# Shaping a minibinder against a DUF2958 protein

How does a small helical protein cover a greasy patch that has acidic residues along its rim and a strand backbone open to hydrogen bonding? It must bury nonpolar surface without stranding polar groups away from water. This site, on a DUF2958 domain-containing protein from Sphingobium, poses that problem to a 65-residue minibinder.

Target sequence: MDYTEVIRPADLALLEANWTEQLKVKGTNGEMDLTPVVKIFSPIGSATILVTEKDPDSGLSFGIVDLGFGSPEMGYLDLEEVLSVKLPGGLRMEQDLYWKADKTLSQYASEARRLQHLRA

Starting binder: LINFGLIYAAYTGDDELFEEAKKHTEKFVKKHKGTEAGDIAAEILKEAKSPEEFKKFLEYLKKNQ

Folding the sequences together gives this model.
Amino acid sequence: MDYTEVIRPADLALLEANWTEQLKVKGTNGEMDLTPVVKIFSPIGSATILVTEKDPDSGLSFGIVDLGFGSPEMGYLDLEEVLSVKLPGGLRMEQDLYWKADKTLSQYASEARRLQHLRA
Amino acid sequence: LINFGLIYAAYTGDDELFEEAKKHTEKFVKKHKGTEAGDIAAEILKEAKSPEEFKKFLEYLKKNQ
Repeated sequence: MDYTEVIRPADLALLEANWTEQLKVKGTNGEMDLTPVVKIFSPIGSATILVTEKDPDSGLSFGIVDLGFGSPEMGYLDLEEVLSVKLPGGLRMEQDLYWKADKTLSQYASEARRLQHLRA
Repeated sequence: LINFGLIYAAYTGDDELFEEAKKHTEKFVKKHKGTEAGDIAAEILKEAKSPEEFKKFLEYLKKNQ
């Protein structure tokens, strides 16, 4: 899959760099609470995804997913699958091109659990 | 592992999307064989019989969080 069809190349590179650096400290006290790099959203409905890191080889990614059904969740996701979903009317998930994170991932997750909704 | 496609298709009731999401999940299981993420995906596939059955499964998991 060509992830650059949806995600800016510079952001994709940062996601992959973040994965590589996190891998060095995974399972230790040095695990990083990264700030999300990209917001991916549905142009119809309220599905919103924030992503901090992406495996350059497999596309396995980490972030927060809120599909709009009151159950936001932090964890691993298959970014290829997310970007491959065919929405009604020929629409696809899109990157919010000018969005900037104002919290770390854990701060977003804590707020989302309290609100039952991801505010980004 | 968050099963975006299966969850989205289940809640929207889109049978075609649900079948596509199952195919993606099957590929994910093979690609990540022997990992925790792959094992979780394989267990999820056992529950992904239909959009309706998967939605019931998701509500069950939500109750037991």

At the outset, the binder's L1 and I2 lie against a target strand, helix 1 presents F4, Y8 and Y11 to the hydrophobic patch, and helix 2 reaches target L60, D78 and E81. Each round alters the reference, meaning the best design so far. All structures and binding outcomes here are computer predictions, not measurements.

## 1. T12I + Q65R

Q: Does T12I + Q65R make a better binder than the starting reference?

A: No, the two are predicted to be on par. In helix 1, T12 has no lasting contact, and isoleucine only grazes target F69. At the binder's C-terminus, neither glutamine nor arginine finds a partner. The reference stays.

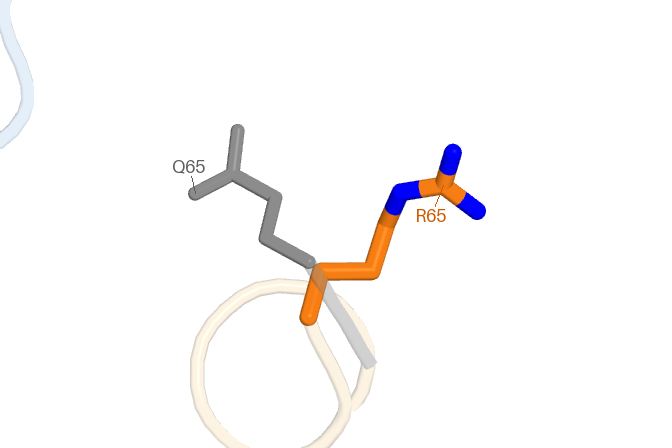
Q65R, with the old side chain gray and the new one orange; target residues, blue in close-ups, are too distant to appear here. Here and below, any dashes link polar atoms that lie close in one sampled model; a bond that most other predictions lack is treated as absent in the text.

## 2. I2M + Y8W

Q: Does I2M + Y8W improve affinity?

A: No, predicted affinity drops. In the reference, I2 lies against target V65, E73, M74 and G75 and shares a backbone hydrogen bond with target Y76, while Y8 covers target L67 and L87. The variant cannot be placed reliably, so a poor fit of the longer methionine or broader tryptophan is only a guess. Neither is kept.

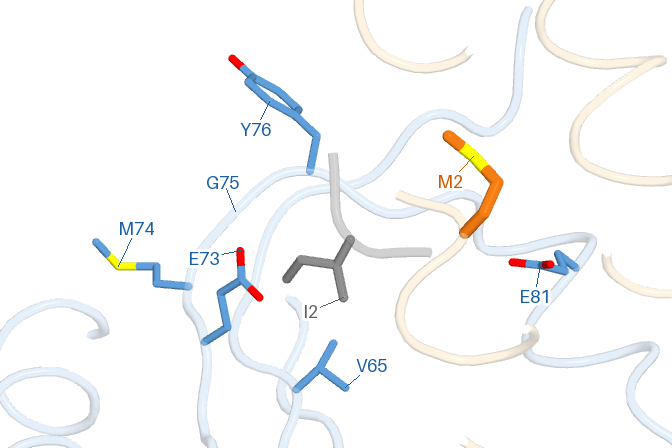
I2M laid onto the earlier design's pose, near target V65, E73, M74, G75 and Y76.

## 3. G5A + L6G

Q: What is the net effect of G5A + L6G?

A: A large net loss in predicted binding, and no dependable pose. In the reference, which stands, the G5 backbone hydrogen-bonds to target E81, and L6 brushes the same residue. A methyl group at position 5 may obstruct that close approach, or glycine at position 6 may destabilize helix 1.

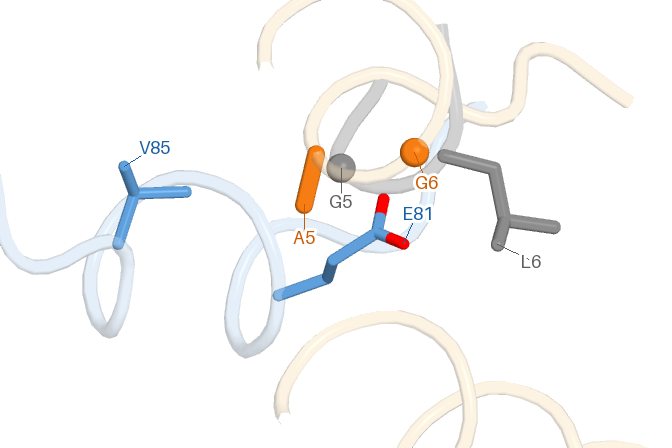
G5A + L6G beside target E81 and V85.

## 4. I7S + Q65R

Q: Would I7S + Q65R tighten or loosen the grip on the target?

A: Tighten it, by prediction, and both changes enter the reference. Serine gives up most of I7's contact with target L67, but R65 now hydrogen-bonds to target S71. Binder K62 also settles against S71, and binder H24 against target E80. Since Q65R makes no such bond in round 1, the smaller residue in helix 1 may be letting the C-terminal end approach.

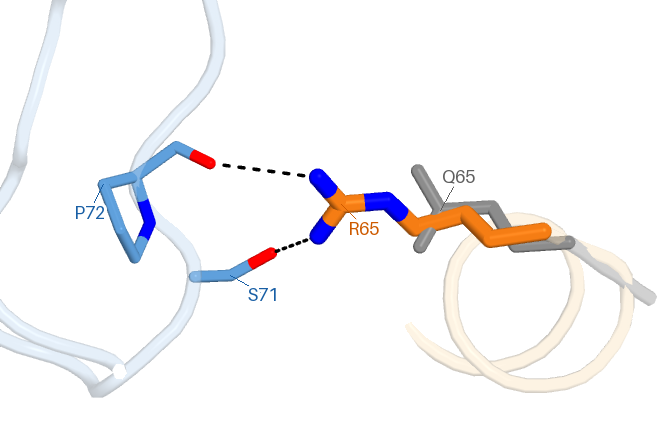
Q65R beside target S71 and P72.

## 5. I2V + T12I + A37P + I40K

Q: Is I2V + T12I + A37P + I40K predicted to strengthen or weaken binding?

A: Predicted to strengthen it, so all four are carried forward. In helix 3, P37 sets its nonpolar ring against target L60 and Y76, where alanine only skims L60, and K40 just reaches target E73. V2 relinquishes most of I2's strand contacts, while binder L1 takes over target V65, E73 and M74. I12 loses the contact with target F69 that T12 has in the outgoing reference, and binder K62 leaves target S71. Proline's added packing is a plausible contributor, though no change is isolated.

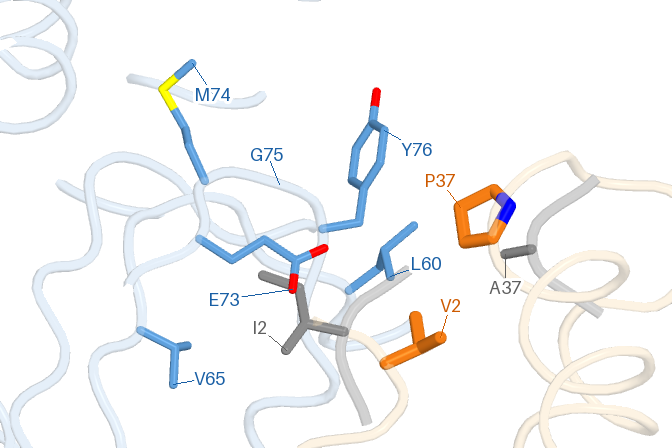
I2V + A37P with target L60, V65 and E73 through Y76.

## 6. V2S + L17A + F28V + E36D

Q: Compared with the reference, does V2S + L17A + F28V + E36D improve binding?

A: No, modelled binding declines steeply, and the reference holds. Helix 2 loses nonpolar reach: A17 no longer meets target V85, and V28 keeps target D78 but loses L60. D36 drops a faint contact with target Y76, and binder L1 sheds part of its strand packing. S2 makes a backbone hydrogen bond with target Y76, and binder K31 gains salt bridges to target D78 and E80, but these polar gains apparently cannot repay the lost packing.

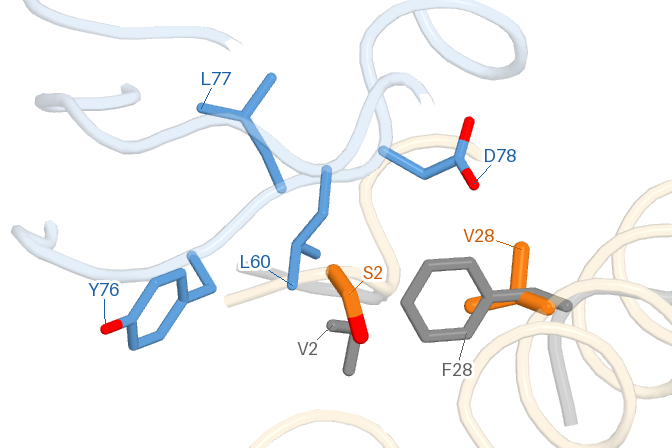
F28V + V2S with target L60, Y76, L77 and D78.

## 7. Y8L + Y11A + G38S + E53D

Q: Is the Y8L + Y11A + G38S + E53D version a better binder?

A: No, it is predicted to be far poorer and is set aside. Y8 rests on target L67 and L87, which leucine hardly reaches. A11 still meets target F69, though with much less surface to offer. Binder positions 38 and 53 make no stable contact before or after. Losing both aromatic rings from helix 1 is the likeliest cause, although an effect on the fold remains possible.

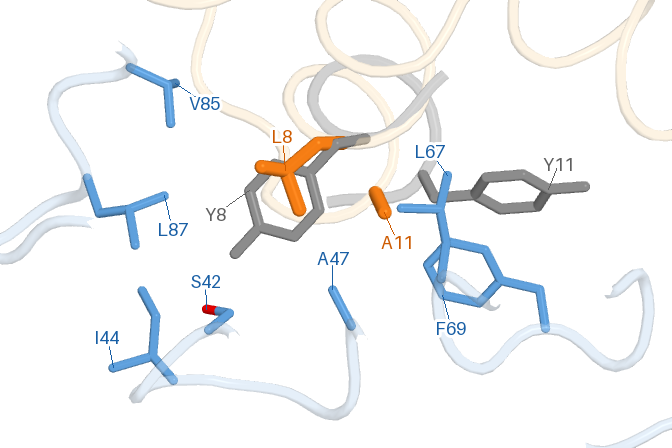
Y8L + Y11A near target L67, F69, V85 and L87.

## 8. G5H + K31N

Q: Does affinity improve with G5H + K31N?

A: No, computed affinity drops sharply, and both changes are discarded. In the reference, G5 hydrogen-bonds to target E81, and K31 in helix 2 to the backbone of target S58. The variant's pose is too uncertain to read. Alongside round 3, this suggests that position 5 has little room for a side chain, though neither round changes it alone.

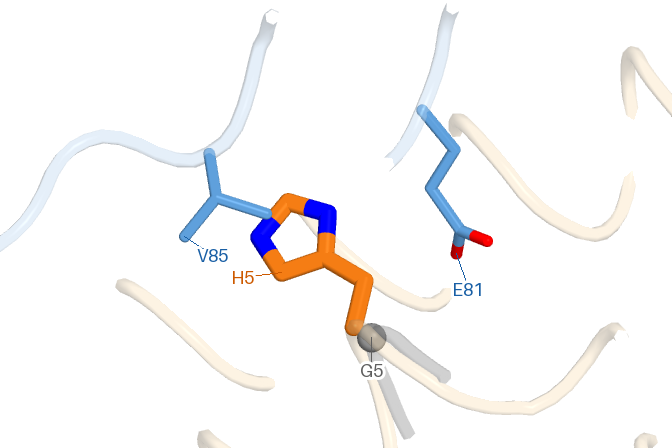
G5H beside target E81 and V85.

## 9. S7F + Y11E

Q: What net effect does S7F + Y11E have on binding?

A: A large predicted loss, leaving the reference unchanged. F7 makes fuller contact with target L67 than serine does, and E11 still lies against target F69, while binder L1 loses target L77. Contact alone says little here. Glutamate puts a charge against a nonpolar ring on an already acidic target, which is probably costly, and bulk at position 7 may also hurt.

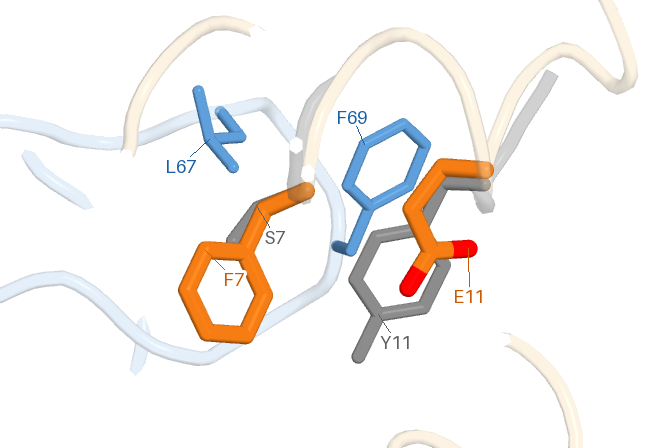
S7F + Y11E with target L67 and F69.

## 10. F4W + A21S

Q: Would F4W + A21S tighten or loosen the grip?

A: Loosen it greatly, in the prediction, so neither change survives. W4 occupies F4's pocket of target I49, V65, L67, V82 and M93, and even adds V85. However, binder G5 loses its hydrogen bond to target E81. Position 21 in helix 2 grazes that glutamate either way. Perhaps the larger ring props helix 1 away from the surface.

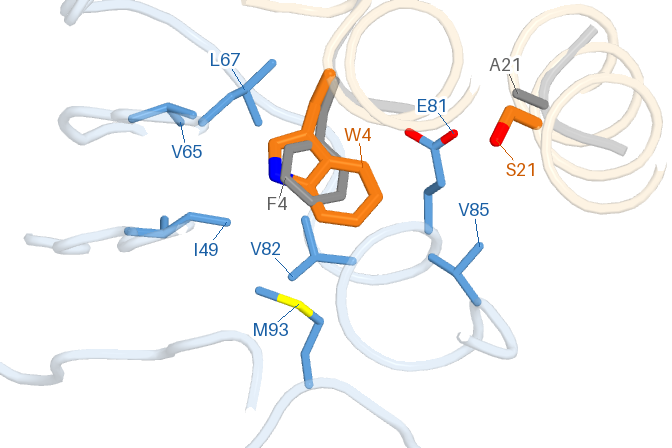
F4W + A21S among target I49, V65, L67, E81, V82, V85 and M93.

## 11. L1V + F4Y + Y11L + A21T

Q: Should we expect L1V + F4Y + Y11L + A21T to strengthen or weaken binding?

A: It is predicted to weaken binding severely, and the reference remains. With no trustworthy pose, we can reason only from the old contacts. Valine shortens L1, which lies along the target strand; tyrosine brings a hydroxyl to F4's nonpolar pocket; leucine removes the ring facing target F69; and threonine adds bulk near target E81. Any of these could contribute.

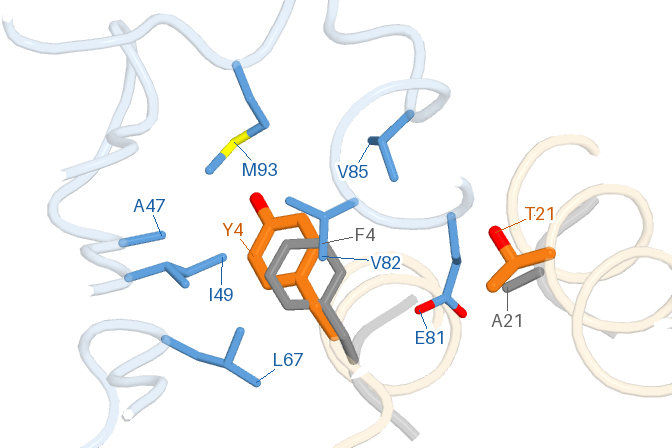
F4Y + A21T near target I49, L67, E81, V82 and M93.

## 12. L1Y + A21Y + E36M + K40Y

Q: Does L1Y + A21Y + E36M + K40Y improve on the reference's binding?

A: No, predicted binding declines heavily, and nothing is kept. Y21 gains packing against target E81 and V85, and M36 against target Y76. Yet Y1 retains only a light touch on that tyrosine in place of leucine's broad strand contact, which binder V2 partly takes over. Y40 has no partner, and binder L17 loses target V85. The added rings may displace packing that fits better.

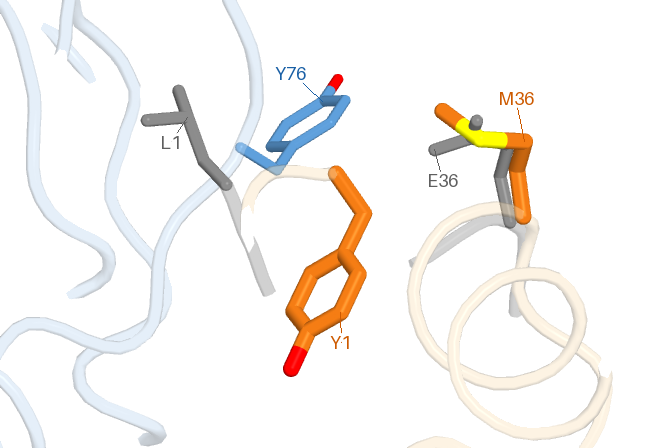
L1Y + E36M beside target Y76, with the old binder laid onto the new pose.

## 13. L1M + I44T

Q: Does L1M + I44T make a better binder?

A: Yes, it is predicted to be far better, and it becomes the reference. M1 rests on target Y76 and L77, a narrower footprint than leucine's, while binder V2 picks up target V65 and E73. Binder K31 loses its hydrogen bond to target S58. Flexible, unbranched methionine may help the first two residues share the strand. Position 44 in helix 3 makes no lasting contact either way, but an indirect contribution from threonine cannot be excluded.

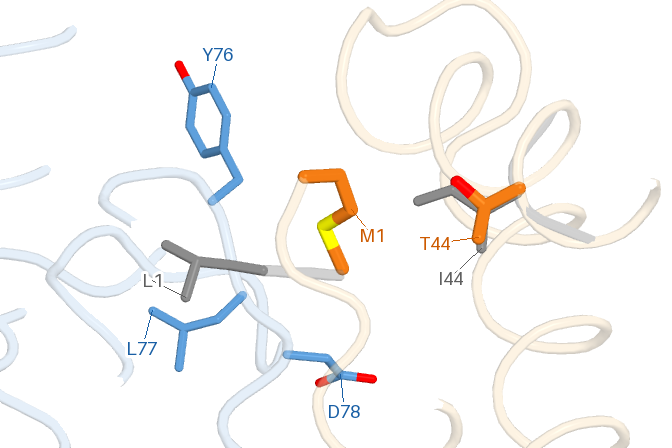
L1M + I44T with target Y76, L77 and D78, the old binder laid onto the new pose.

## 14. E36R + R65E

Q: Does E36R + R65E raise affinity?

A: No, expected affinity drops, so the reference stands. R65 hydrogen-bonds to target S71 and Q116, whereas glutamate holds neither. Position 36 in helix 3 is unengaged in both designs. Binder K31 regains its bond to target S58, but binder H24 loses target E80. Losing arginine's long, hydrogen-donating side chain at the terminus is the simplest explanation.

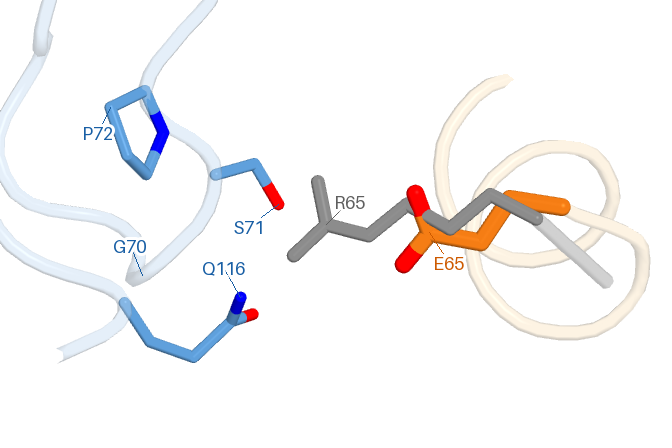
R65E near target G70, S71, P72 and Q116.

## 15. L6T + F28I

Q: What is the net result of L6T + F28I?

A: Essentially no effect on predicted binding, and the changes are not adopted. T6 skims target E81 as leucine does. I28 keeps target D78 and trades L60 for E81, while binder M1 picks up target L60. Other contacts shift both ways, and the gains and losses seem to balance.

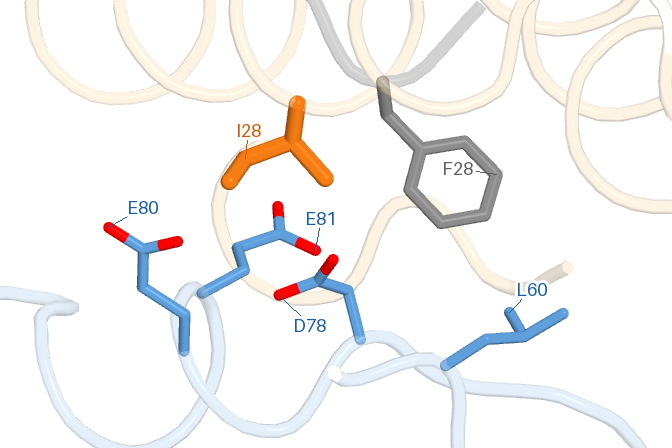
F28I with target L60, D78, E80 and E81.

## 16. Y11F + L17M + E20Q + K62R

Q: Against the reference, is binding improved by Y11F + L17M + E20Q + K62R?

A: No, modelled binding declines, and the reference is retained. F11 still meets target F69. In helix 2, M17 gains target V85, while positions 17 and 20 lose faint contacts with target K86. In helix 4, R62 leans on target S71 in place of lysine's hydrogen bond to the target F69 backbone. Binder F4 also loses target V65. Those two losses may outweigh the new packing.

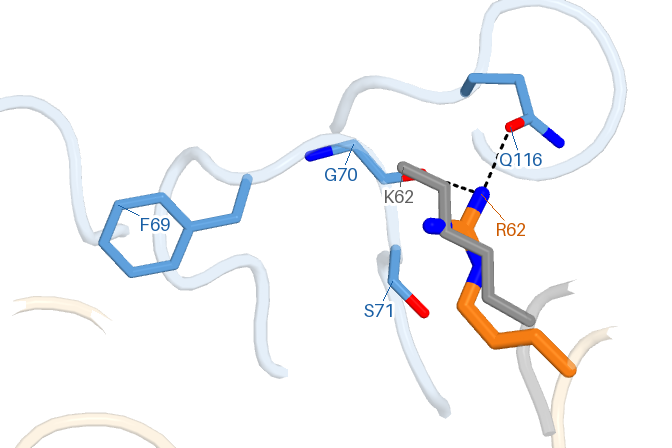
K62R near target F69, G70, S71 and Q116.

## What this target wants

The best design is the reference from round 13, predicted to bind far better than the start. It carries L1M + I2V + I7S + T12I + A37P + I40K + I44T + Q65R.

Final binder: MVNFGLSYAAYIGDDELFEEAKKHTEKFVKKHKGTEPGDKAAETLKEAKSPEEFKKFLEYLKKNR

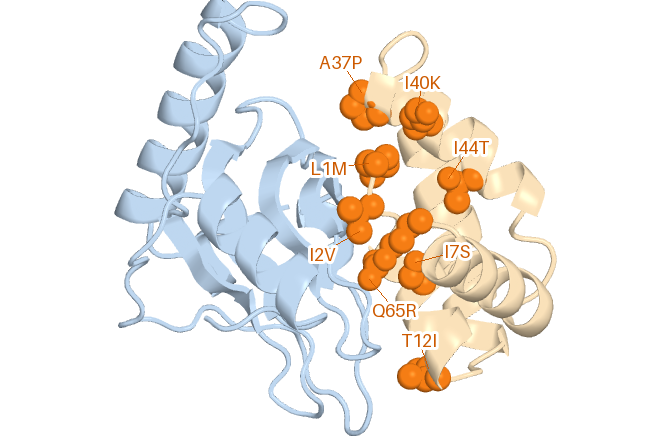
The final complex, with the target pale blue, the binder pale orange and side chains that differ from the start as orange spheres.

Because every round combines changes, the preferences of single positions are inferences. The predictions favor a closely fitted hydrophobic center on binder helix 1: phenylalanine at 4 in the pocket around target I49, V82 and M93, glycine at 5 against target E81, and tyrosines at 8 and 11 over target L67, L87 and F69. A small residue at 7 suits this arrangement.

Around that center, they favor methionine at 1 and valine at 2 along the target strand, with a backbone hydrogen bond to target Y76. Binder P37, H32 and F28 cover target L60, although isoleucine appears tolerable at 28, and binder H24 meets the acidic rim. At the other end, the donors K62 and R65 reach target F69, S71 and Q116.

The predictions disfavor a side chain at 5, a larger or more polar ring at 4, loss of the rings at 8 and 11, trimming 17 and 28 together, and glutamate at 11 or 65. They also give little reward to extra bulk or salt bridges that come at the expense of existing nonpolar packing.